Editing a nanobody against the flagellar assembly factor FliW

The target, FliW from Actinomycetes: MSLAPAHVHPVAPLPGLPEHLEFSLDGLDDDGILFALRSLADPAVRLFVVRPEAFFDGYAPGADADTREALALGEGDDPLLFVVVNPGAKGTPTTANLLAPVMVNPSTGAAAQVVLDGWPLRAPLG

The starting nanobody: DVQLQASGGGSVQAGGSLRLSCVASQNLDRFNPFGWYRQVPGSQRERVALIHEDLALYAGSVEGRFTISRDNAKNSIYLQMNNLKPEDSAVYYCRADTGRSYWGQGTQVTVSS

Here is the predicted structure of the unmutated complex.
């Protein structure tokens, strides 16, 4: 697995965060599973993301040609995949947004949240 | 240095419940993740649950049956284990990540059919 870059730069604003163009990507556990994606402009703006391969066998969406161009991915390079997770209400599980992964160029930190088809918006972790 | 003391293991019949406790020697930062791991002899240690703030993550094999929680007043992390199965039998270890990983010495859980 490629190491995650310390900073990410969305090529277009993330949905719901139009004024936040630069984020730190901070590892929270020593196994490299859970990260905080924090706005550099306002650190109170924070998303939790996980590497989906730790939780979802068979989830390995590729970047399409437009996404590869937007992220400046070279031929044969694969993006890193992260999915936003949200804690459940009391008594409900944490869920992951498999519909719209955040794809990251590991060499540059360029990132895009890509809306897919056929994947759940709220997949239970586990 | 942080010392972690895990307890609460024991023997129980399938379908039963146990509550594991992990007491820390220092007040841990609530924003650092804590985890419960388990190991069967001859296998690698596997992550069972991880908690950071109010975000809890679980292995699929325990989802819906186990609950990780935290009581800062008692410097304690808990794992409530319900509807236990024989495949849950293992030594359970708590872990804290505070710049480096700290491990408890483990507590044995044995579930009989």
């Amino acid at each position: 697995m490629s190491l995650a870059p310390a900073h990410v730069h969305p090529v277009a604003p993330l949905p719901g965060l139009p004024e936040h163009l630069e984020f730190s990507l901070d590892g929270l556990d020593d196994d490299g599973i859970l990260f905080a994606l924090r706005s550099l402009a306002d650190p109170a703006v924070r998303l939790f993301v996980v590497r989906p391969e730790a939780f979802f066998d068979g989830y390995a969406p590729g970047a399409d040609a437009d996404t590869r161009e937007a992220l400046a991915l070279g031929e044969g390079d694969d993006p890193l995949l992260f999915v936003v997770v949200n804690p459940g209400a009391k008594g409900t599980p944490t869920t992951a947004n498999l519909l719209a992964p955040v794809m990251v160029n590991p060499s540059t930190g360029a990132a895009a949240q890509v809306v897919l088809d056929g994947w759940p918006l709220r997949a239970p972790l586990g | 240095d942080v010392q972690l003391q895990a307890s609460g293991g024991g023997s129980v019949q399938a379908g039963g419940s146990l509550r594991l406790s992990c007491v820390a020697s220092q007040n841990l930062d609530r924003f650092n993740p804590f985890g419960w791991y388990r190991q069967v002899p001859g296998s690698q240690r596997e992550r069972v649950a991880l908690i950071h703030e109010d975000l809890a993550l679980y292995a699929g094999s325990v989802e819906g049956r186990f609950t990780i929680s935290r009581d800062n007043a008692k410097n304690s992390i808990y794992l409530q284990m319900n509807n236990l199965k024989p495949e849950d039998s293992a030594v359970y270890y708590c872990r804290a990540d505070t710049g480096r990983s700290y491990w408890g010495q483990g507590t044995q859980v044995t579930v009989s059919s």

The site pairs an acidic loop, target Asp29, Asp30 and Asp31, with a hydrophobic patch around target Leu28, Leu34, Phe48 and Val85. The nanobody starts with CDR2 on the patch, CDR1 against target Leu28 and Asp29, and CDR3 and nearby framework residues along the acidic loop. All structures and binding outcomes here are computational estimates, and none has been measured.

Numbering is sequential along each chain rather than by an antibody scheme, and residues are the binder's unless assigned to the target. Each design is made from the best one so far, called the parent.

1. The E53I, L55M, D97Y design, set against the parent, is predicted to be a far weaker binder. In the parent, Glu53 forms a salt bridge with target Arg46, Leu55 sits in the hydrophobic patch, and Asp97 hydrogen-bonds to the backbone of target Asp30. The new design cannot be placed reliably, and the loss cannot be assigned to one edit.

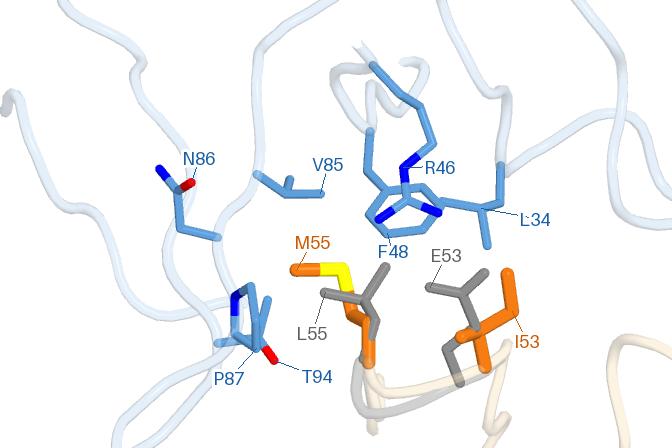
L55M and E53I are overlaid on the parent's pose near target Leu34, Arg46 and Phe48, with old side chains gray, new ones orange and target residues blue. Each close-up shows one of several predicted models, with close polar atoms joined by dashes; the discussion ignores those that don't recur across predictions.

2. For H52Y, predicted binding is lower. His52 lies against target Leu28, Leu34 and Phe48, which look like reasonable neighbours for a tyrosine. The model settles on no clear binding mode, however, so the contacts leave the drop unexplained.

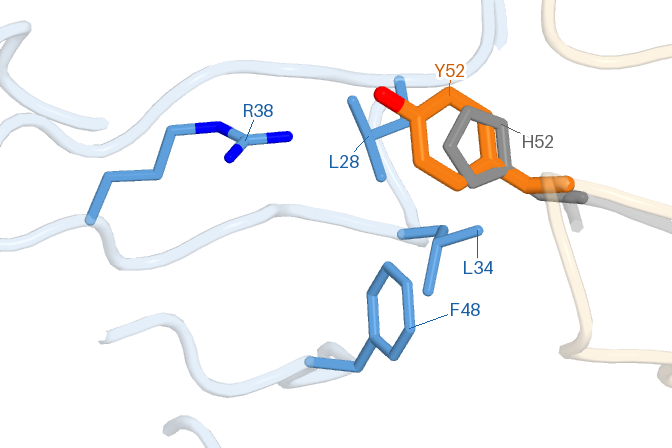
H52Y is shown with target Leu28, Leu34, Arg38 and Phe48.

3. Next to the parent, the H52F, A56P, L57I design is expected to bind worse. His52 rests on the patch, Ala56 makes a backbone hydrogen bond to target Thr94, and Leu57 only grazes the surface. Proline constrains the backbone and lacks an amide hydrogen, so it might disturb that bond, but there is no dependable structure to check.

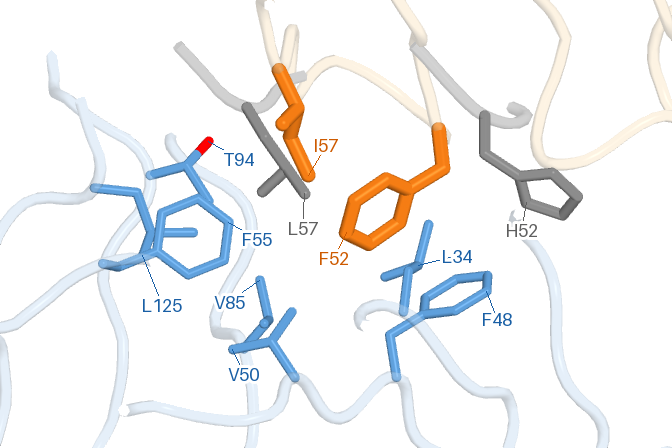
H52F and L57I appear beside target Leu34, Phe48, Val50 and Phe55.

4. When R95N is applied, the model says binding should weaken. Arg95 forms a salt bridge with target Asp31, which the shorter, neutral asparagine cannot reproduce. The new placement is uncertain, but losing that charge pair is the likely cost.

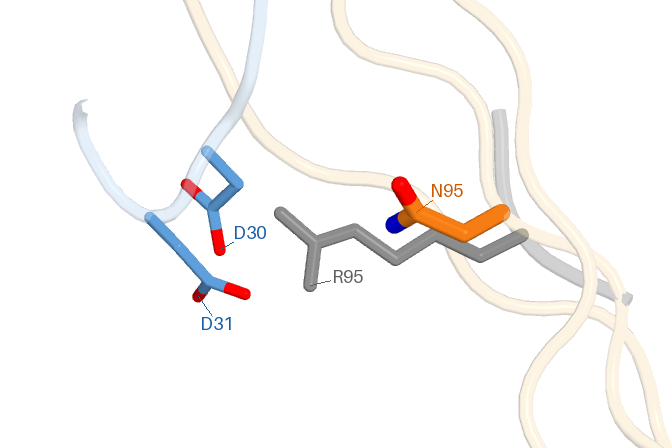
R95N is shown with target Asp30 and Asp31.

5. The P33A, L55I design is computed to be a far stronger binder than the parent. Ala33 keeps proline's contact with target Asp29 but leaves target Leu28, which Asn32 now touches, while Leu50 also reaches target Asp29. Ile55 stays in the patch, exchanging target Thr94 for target Asn86. A less constrained CDR1 or a better-fitting branched side chain could be responsible. Both edits carry forward.

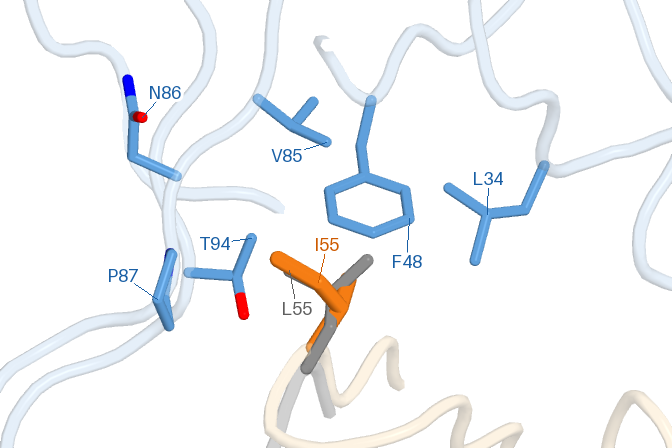
L55I is shown among target Leu34, Phe48, Val85, Asn86, Pro87 and Thr94.

6. For F34L, modelled binding is higher. Neither side chain makes lasting contact with the target, so the effect is presumably indirect, perhaps through how CDR1 sits. Ala33 gains a backbone-to-backbone hydrogen bond with target Leu28, Glu53 meets target Phe48, and Asp97 moves away from the like charge of target Asp29. Against that, Arg47 loses its salt bridge to target Asp31, and His52 leaves target Leu34. This design becomes the parent.

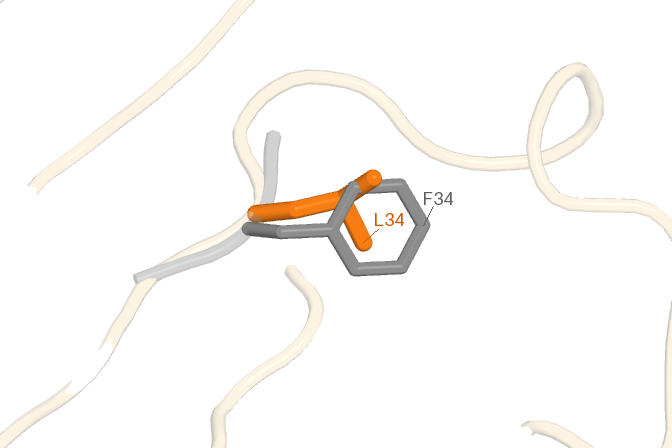
F34L is shown with no target residue near enough to draw.

7. Next to the parent, the A56Q, D97V, S101A design is predicted to bind far worse. Gln56 keeps the backbone bond to target Thr94, and Val97 still lies against target Asp29 and Asp30, now without charge repulsion. Ala101, though, loses serine's hydrogen bonds to target Asp30, and Ala33 loses its bond to target Leu28. Those losses plausibly dominate, although no edit is isolated here.

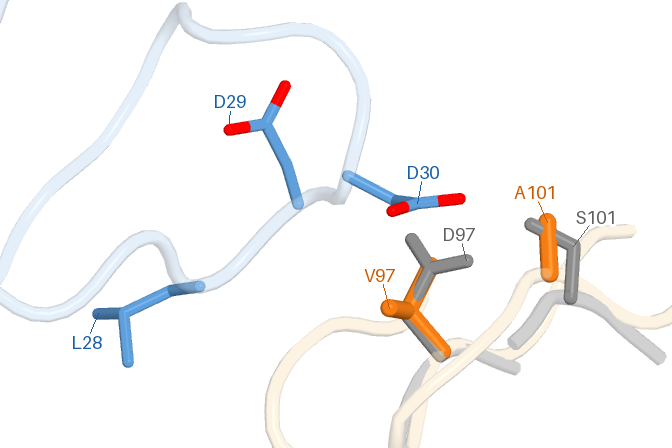
D97V and S101A appear with target Leu28, Asp29 and Asp30.

8. When D54E, D97N and G99L are applied, binding is expected to weaken sharply. In the parent, Asp54 touches target Pro87, Asp97 lies along the acidic loop, and Gly99 skims target Asp30. Leucine may not suit a CDR3 conformation that glycine allows, but without a trustworthy structure that is conjecture.

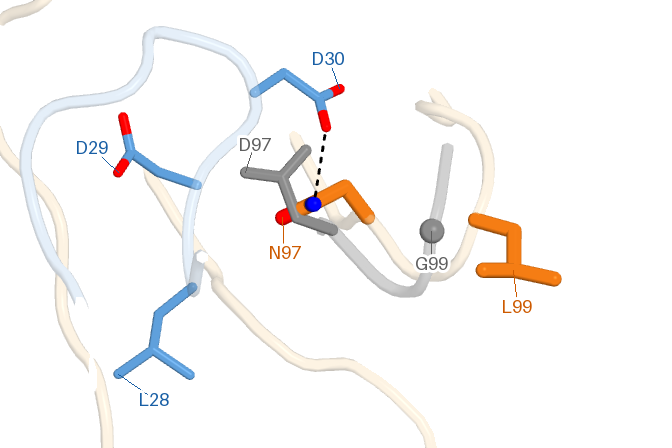
D97N and G99L appear with target Leu28, Asp29 and Asp30.

9. The A33V, I55L, T98S design, set against the parent, is modelled as a weaker binder. Val33 touches target Leu28 and Asp29 but lacks alanine's backbone hydrogen bond. Leu55 gives up target Asn86, and Ser98 only brushes target Asp30, where threonine had no lasting contact. Leu50, Glu53 and Asp54 also lose packing, which suggests a looser fit overall.

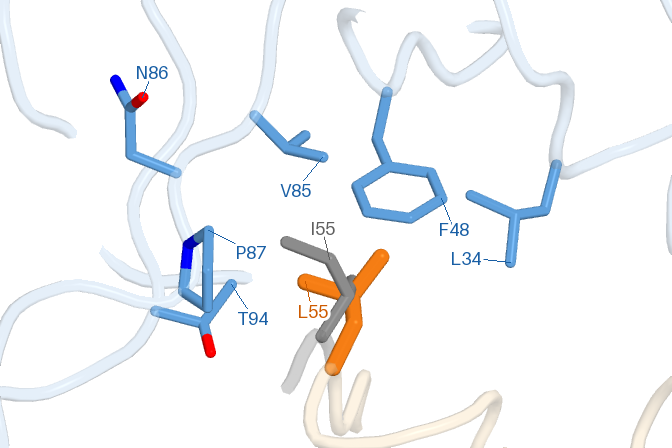
I55L is shown among target Leu34, Phe48, Val85, Asn86 and Pro87.

10. For A33I, I55L and Y58E together, predicted binding is much lower. Ala33 and Ile55 both engage the target closely, whereas Tyr58 scarcely reaches target Phe55. No reliable complex emerges, but the result echoes the previous design, which also pairs a larger residue at 33 with leucine at 55.

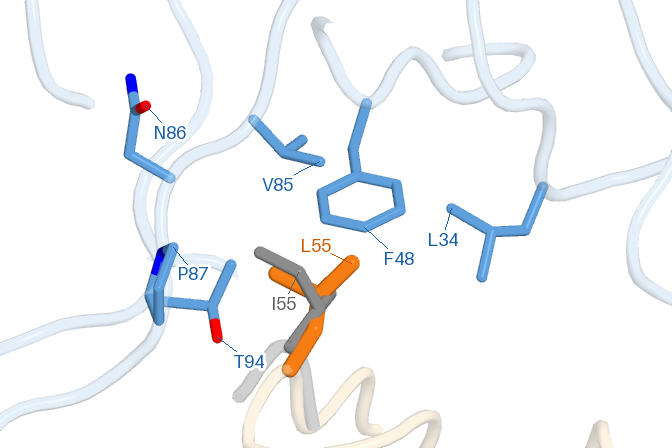
I55L appears beside target Leu34, Phe48, Val85 and Pro87.

11. Next to the parent, the N32D, A33V design is computed to bind far worse. Asn32 and Ala33 hold CDR1 against target Leu28 and Asp29. The new arrangement is unresolved, but aspartate would bring negative charge toward an acidic loop, and valine would add bulk where the backbones meet. Either could hurt.

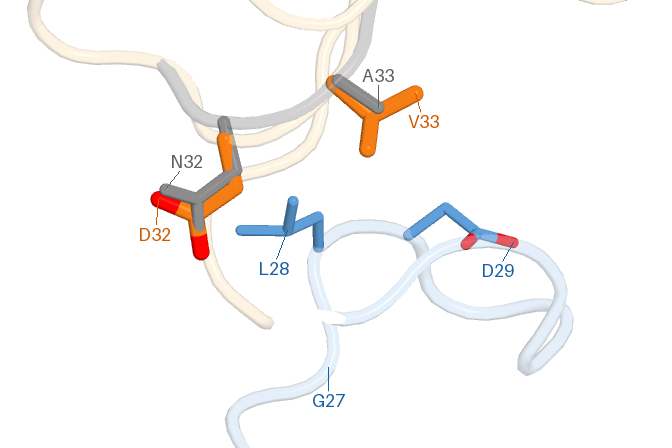
N32D and A33V are overlaid on the parent's pose beside target Gly27, Leu28 and Asp29.

12. With G99R, R100K and S101D applied, modelled binding weakens greatly. Gly99 and Arg100 only graze target Asp30, while Ser101 hydrogen-bonds to it through backbone and side chain. A carboxylate facing that aspartate is the natural suspect, though the edits come together and yield no clear binding mode.

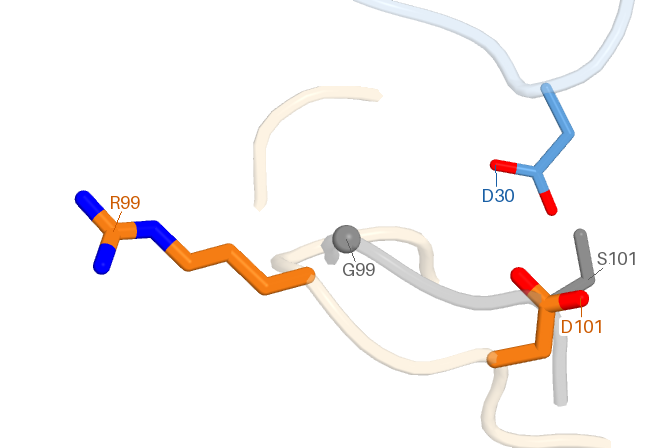
S101D and G99R are shown with target Asp30.

13. The H52Y design, set against the current parent, is predicted to be a roughly equivalent binder. Tyr52 keeps histidine's packing with target Leu28 and Phe48 and adds a hydrogen bond to target Arg38. Arg47 regains its salt bridge to target Asp31, while Glu53 leaves target Phe48. The parent stays. The same edit is unfavourable in design 2, so its effect appears to depend on the surrounding sequence.

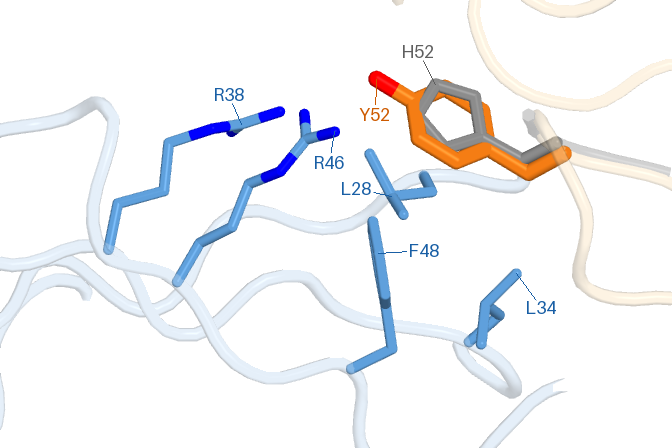
H52Y appears with target Leu28, Leu34, Arg38, Arg46 and Phe48.

14. For H52Y, A56G and Y58E together, computed binding is higher. Tyr52 adds target Leu34 to histidine's contacts, and Gly56 keeps the backbone bond to target Thr94. Where Tyr58 hardly touched the target, Glu58 bonds backbone to backbone with the target's terminal Gly126, as does Gly64. Leu57 meets target Val50 and Arg47 bonds to the backbone of target Ala54, although Ile55 loses target Leu34 and Val85. Since H52Y alone is neutral, the gain probably needs one or both of the other edits, perhaps to reseat CDR2. All three carry forward.

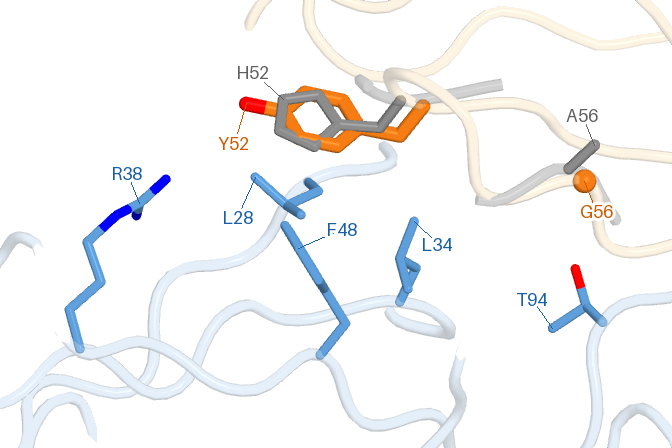
H52Y and A56G appear with target Leu28, Leu34, Arg38, Phe48 and Thr94.

15. Next to this new parent, the Y52W design is expected to bind worse. Tryptophan keeps tyrosine's contacts and reaches target Val85, and Thr98 gains a backbone bond to target Asp30. However, Ala33 loses its bond to target Leu28, and both Ala33 and Leu50 come off target Asp29. The larger ring seems to gain its packing at its neighbours' expense.

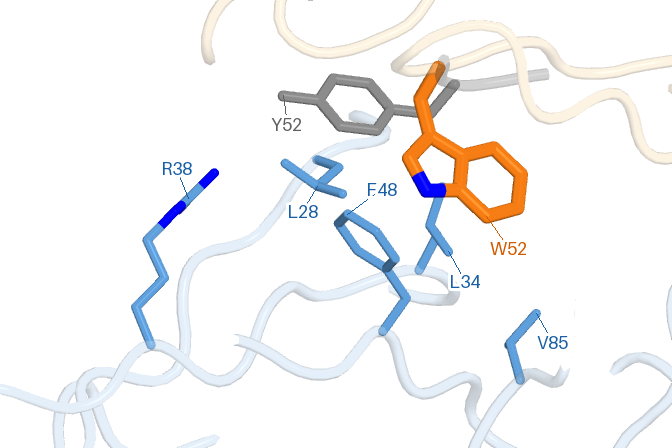
Y52W is shown among target Leu28, Leu34, Arg38, Phe48 and Val85.

16. When S101I is applied, binding is predicted to weaken severely. Isoleucine still touches target Asp30, but offers the carboxylate a hydrocarbon surface in place of serine's hydrogen bonds. The bonds from Glu58 and Gly64 to target Gly126 also disappear. This single edit suggests that Ser101 helps position the wider interface.

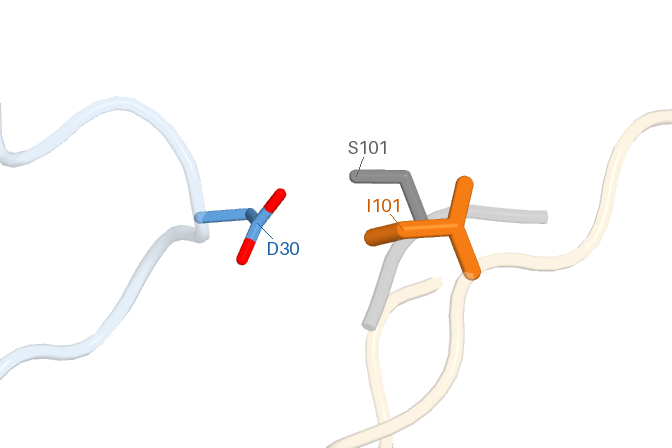
S101I is shown with target Asp30.

17. The Y52V, R95I design, set against the parent, is modelled as a far weaker binder. Valine is probably too short to span target Leu28, Leu34 and Phe48 as tyrosine does, and isoleucine cannot replace the salt bridge to target Asp31. The complex is poorly defined, and each edit's share is unknown.

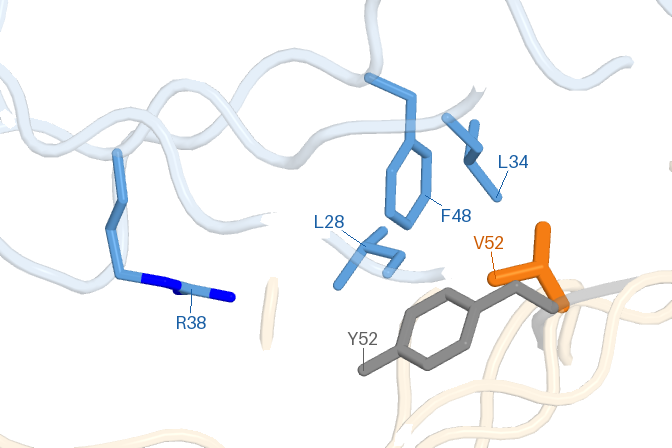
Y52V appears with target Leu28, Leu34, Arg38 and Phe48.

18. For A33L, I55R and E58Q together, expected binding is much lower. In the parent, the backbones of Ala33 and Glu58 bond to target Leu28 and Gly126 respectively, and Ile55 rests against target Phe48 and Pro87. Crowding at 33 and a charge in the hydrophobic patch are both plausible costs, though no convincing placement confirms either.

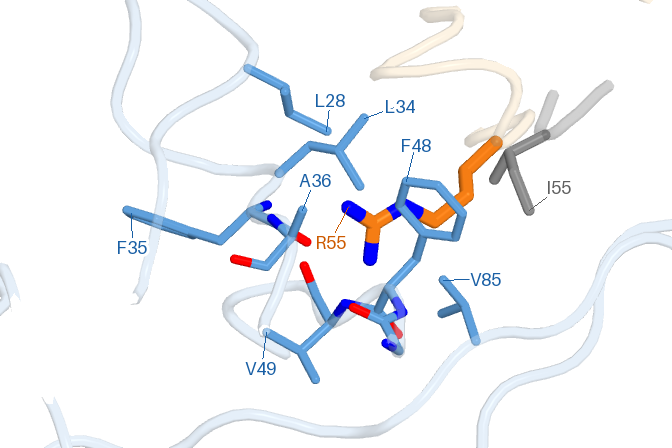
I55R is overlaid on the parent's pose among target Leu28, Leu34, Phe48 and Val85.

19. Next to the parent, the S101D design is predicted to bind far worse. The serine hydroxyl that bonds to target Asp30 becomes a carboxylate, which should repel it. The new geometry is uncertain, but isoleucine also fares badly here, so the shared problem is probably the loss of a small hydrogen-bond donor.

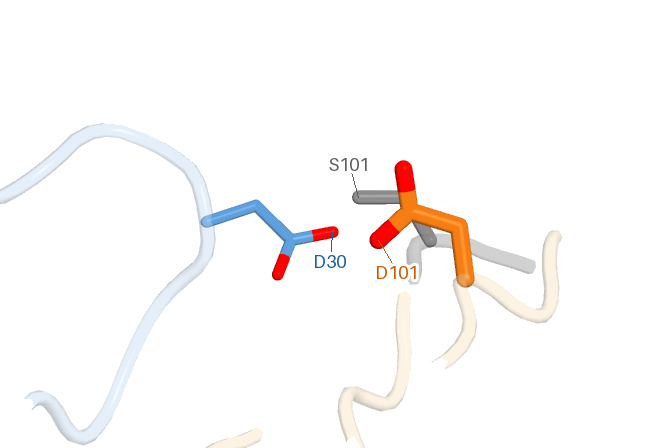
S101D is shown with target Asp30.

The best design overall is design 14, which carries P33A, F34L, H52Y, L55I, A56G and Y58E. It is predicted to bind far better than the starting nanobody, and its interface is modelled with confidence.

Its sequence: DVQLQASGGGSVQAGGSLRLSCVASQNLDRFNALGWYRQVPGSQRERVALIYEDIGLEAGSVEGRFTISRDNAKNSIYLQMNNLKPEDSAVYYCRADTGRSYWGQGTQVTVSS

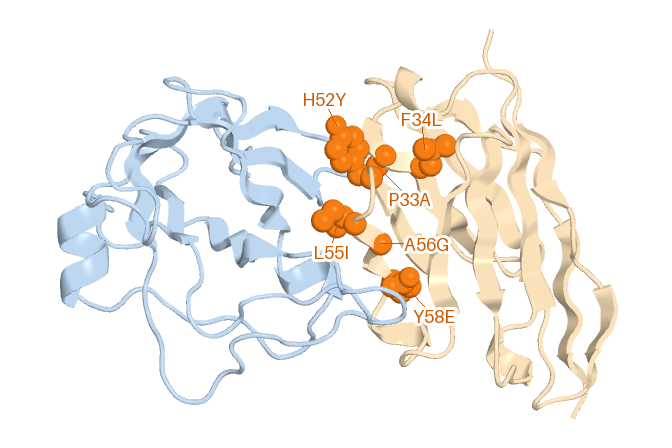
The final complex is shown with the target pale blue, the binder pale orange and the side chains that differ from the start as orange spheres.

At the target's acidic loop, the predictions favour hydrogen-bond donors and a well-placed positive charge. Ser101 bonds to target Asp30, supported by the CDR3 backbone, while Arg95 and Tyr37 hold target Asp31. Single edits support keeping both Ser101 and Arg95. Asp97 sits near like charges, yet every design replacing it fares far worse, always alongside other edits, so it is not an obvious repair.

At the hydrophobic patch, the predictions favour a medium-sized aromatic ring at 52, tyrosine or histidine depending on context, and an aliphatic residue at 55, isoleucine in the best design. Leu57 extends this packing, and Glu53 pairs with target Arg46 nearby. Backbone contacts also seem to matter: Ala33 meets target Leu28 once Leu34 is present in the binder, Gly56 meets target Thr94, and Glu58 and Gly64 meet target Gly126. The side-chain preferences at 33, 55, 56 and 58 rest on combined edits and are less certain.

The clearest things to avoid are isoleucine or aspartate at 101, loss of the arginine at 95, and tryptophan at 52. More tentatively, the predictions disfavour anything larger than alanine at 33, an acid at 32 and a charge at 55.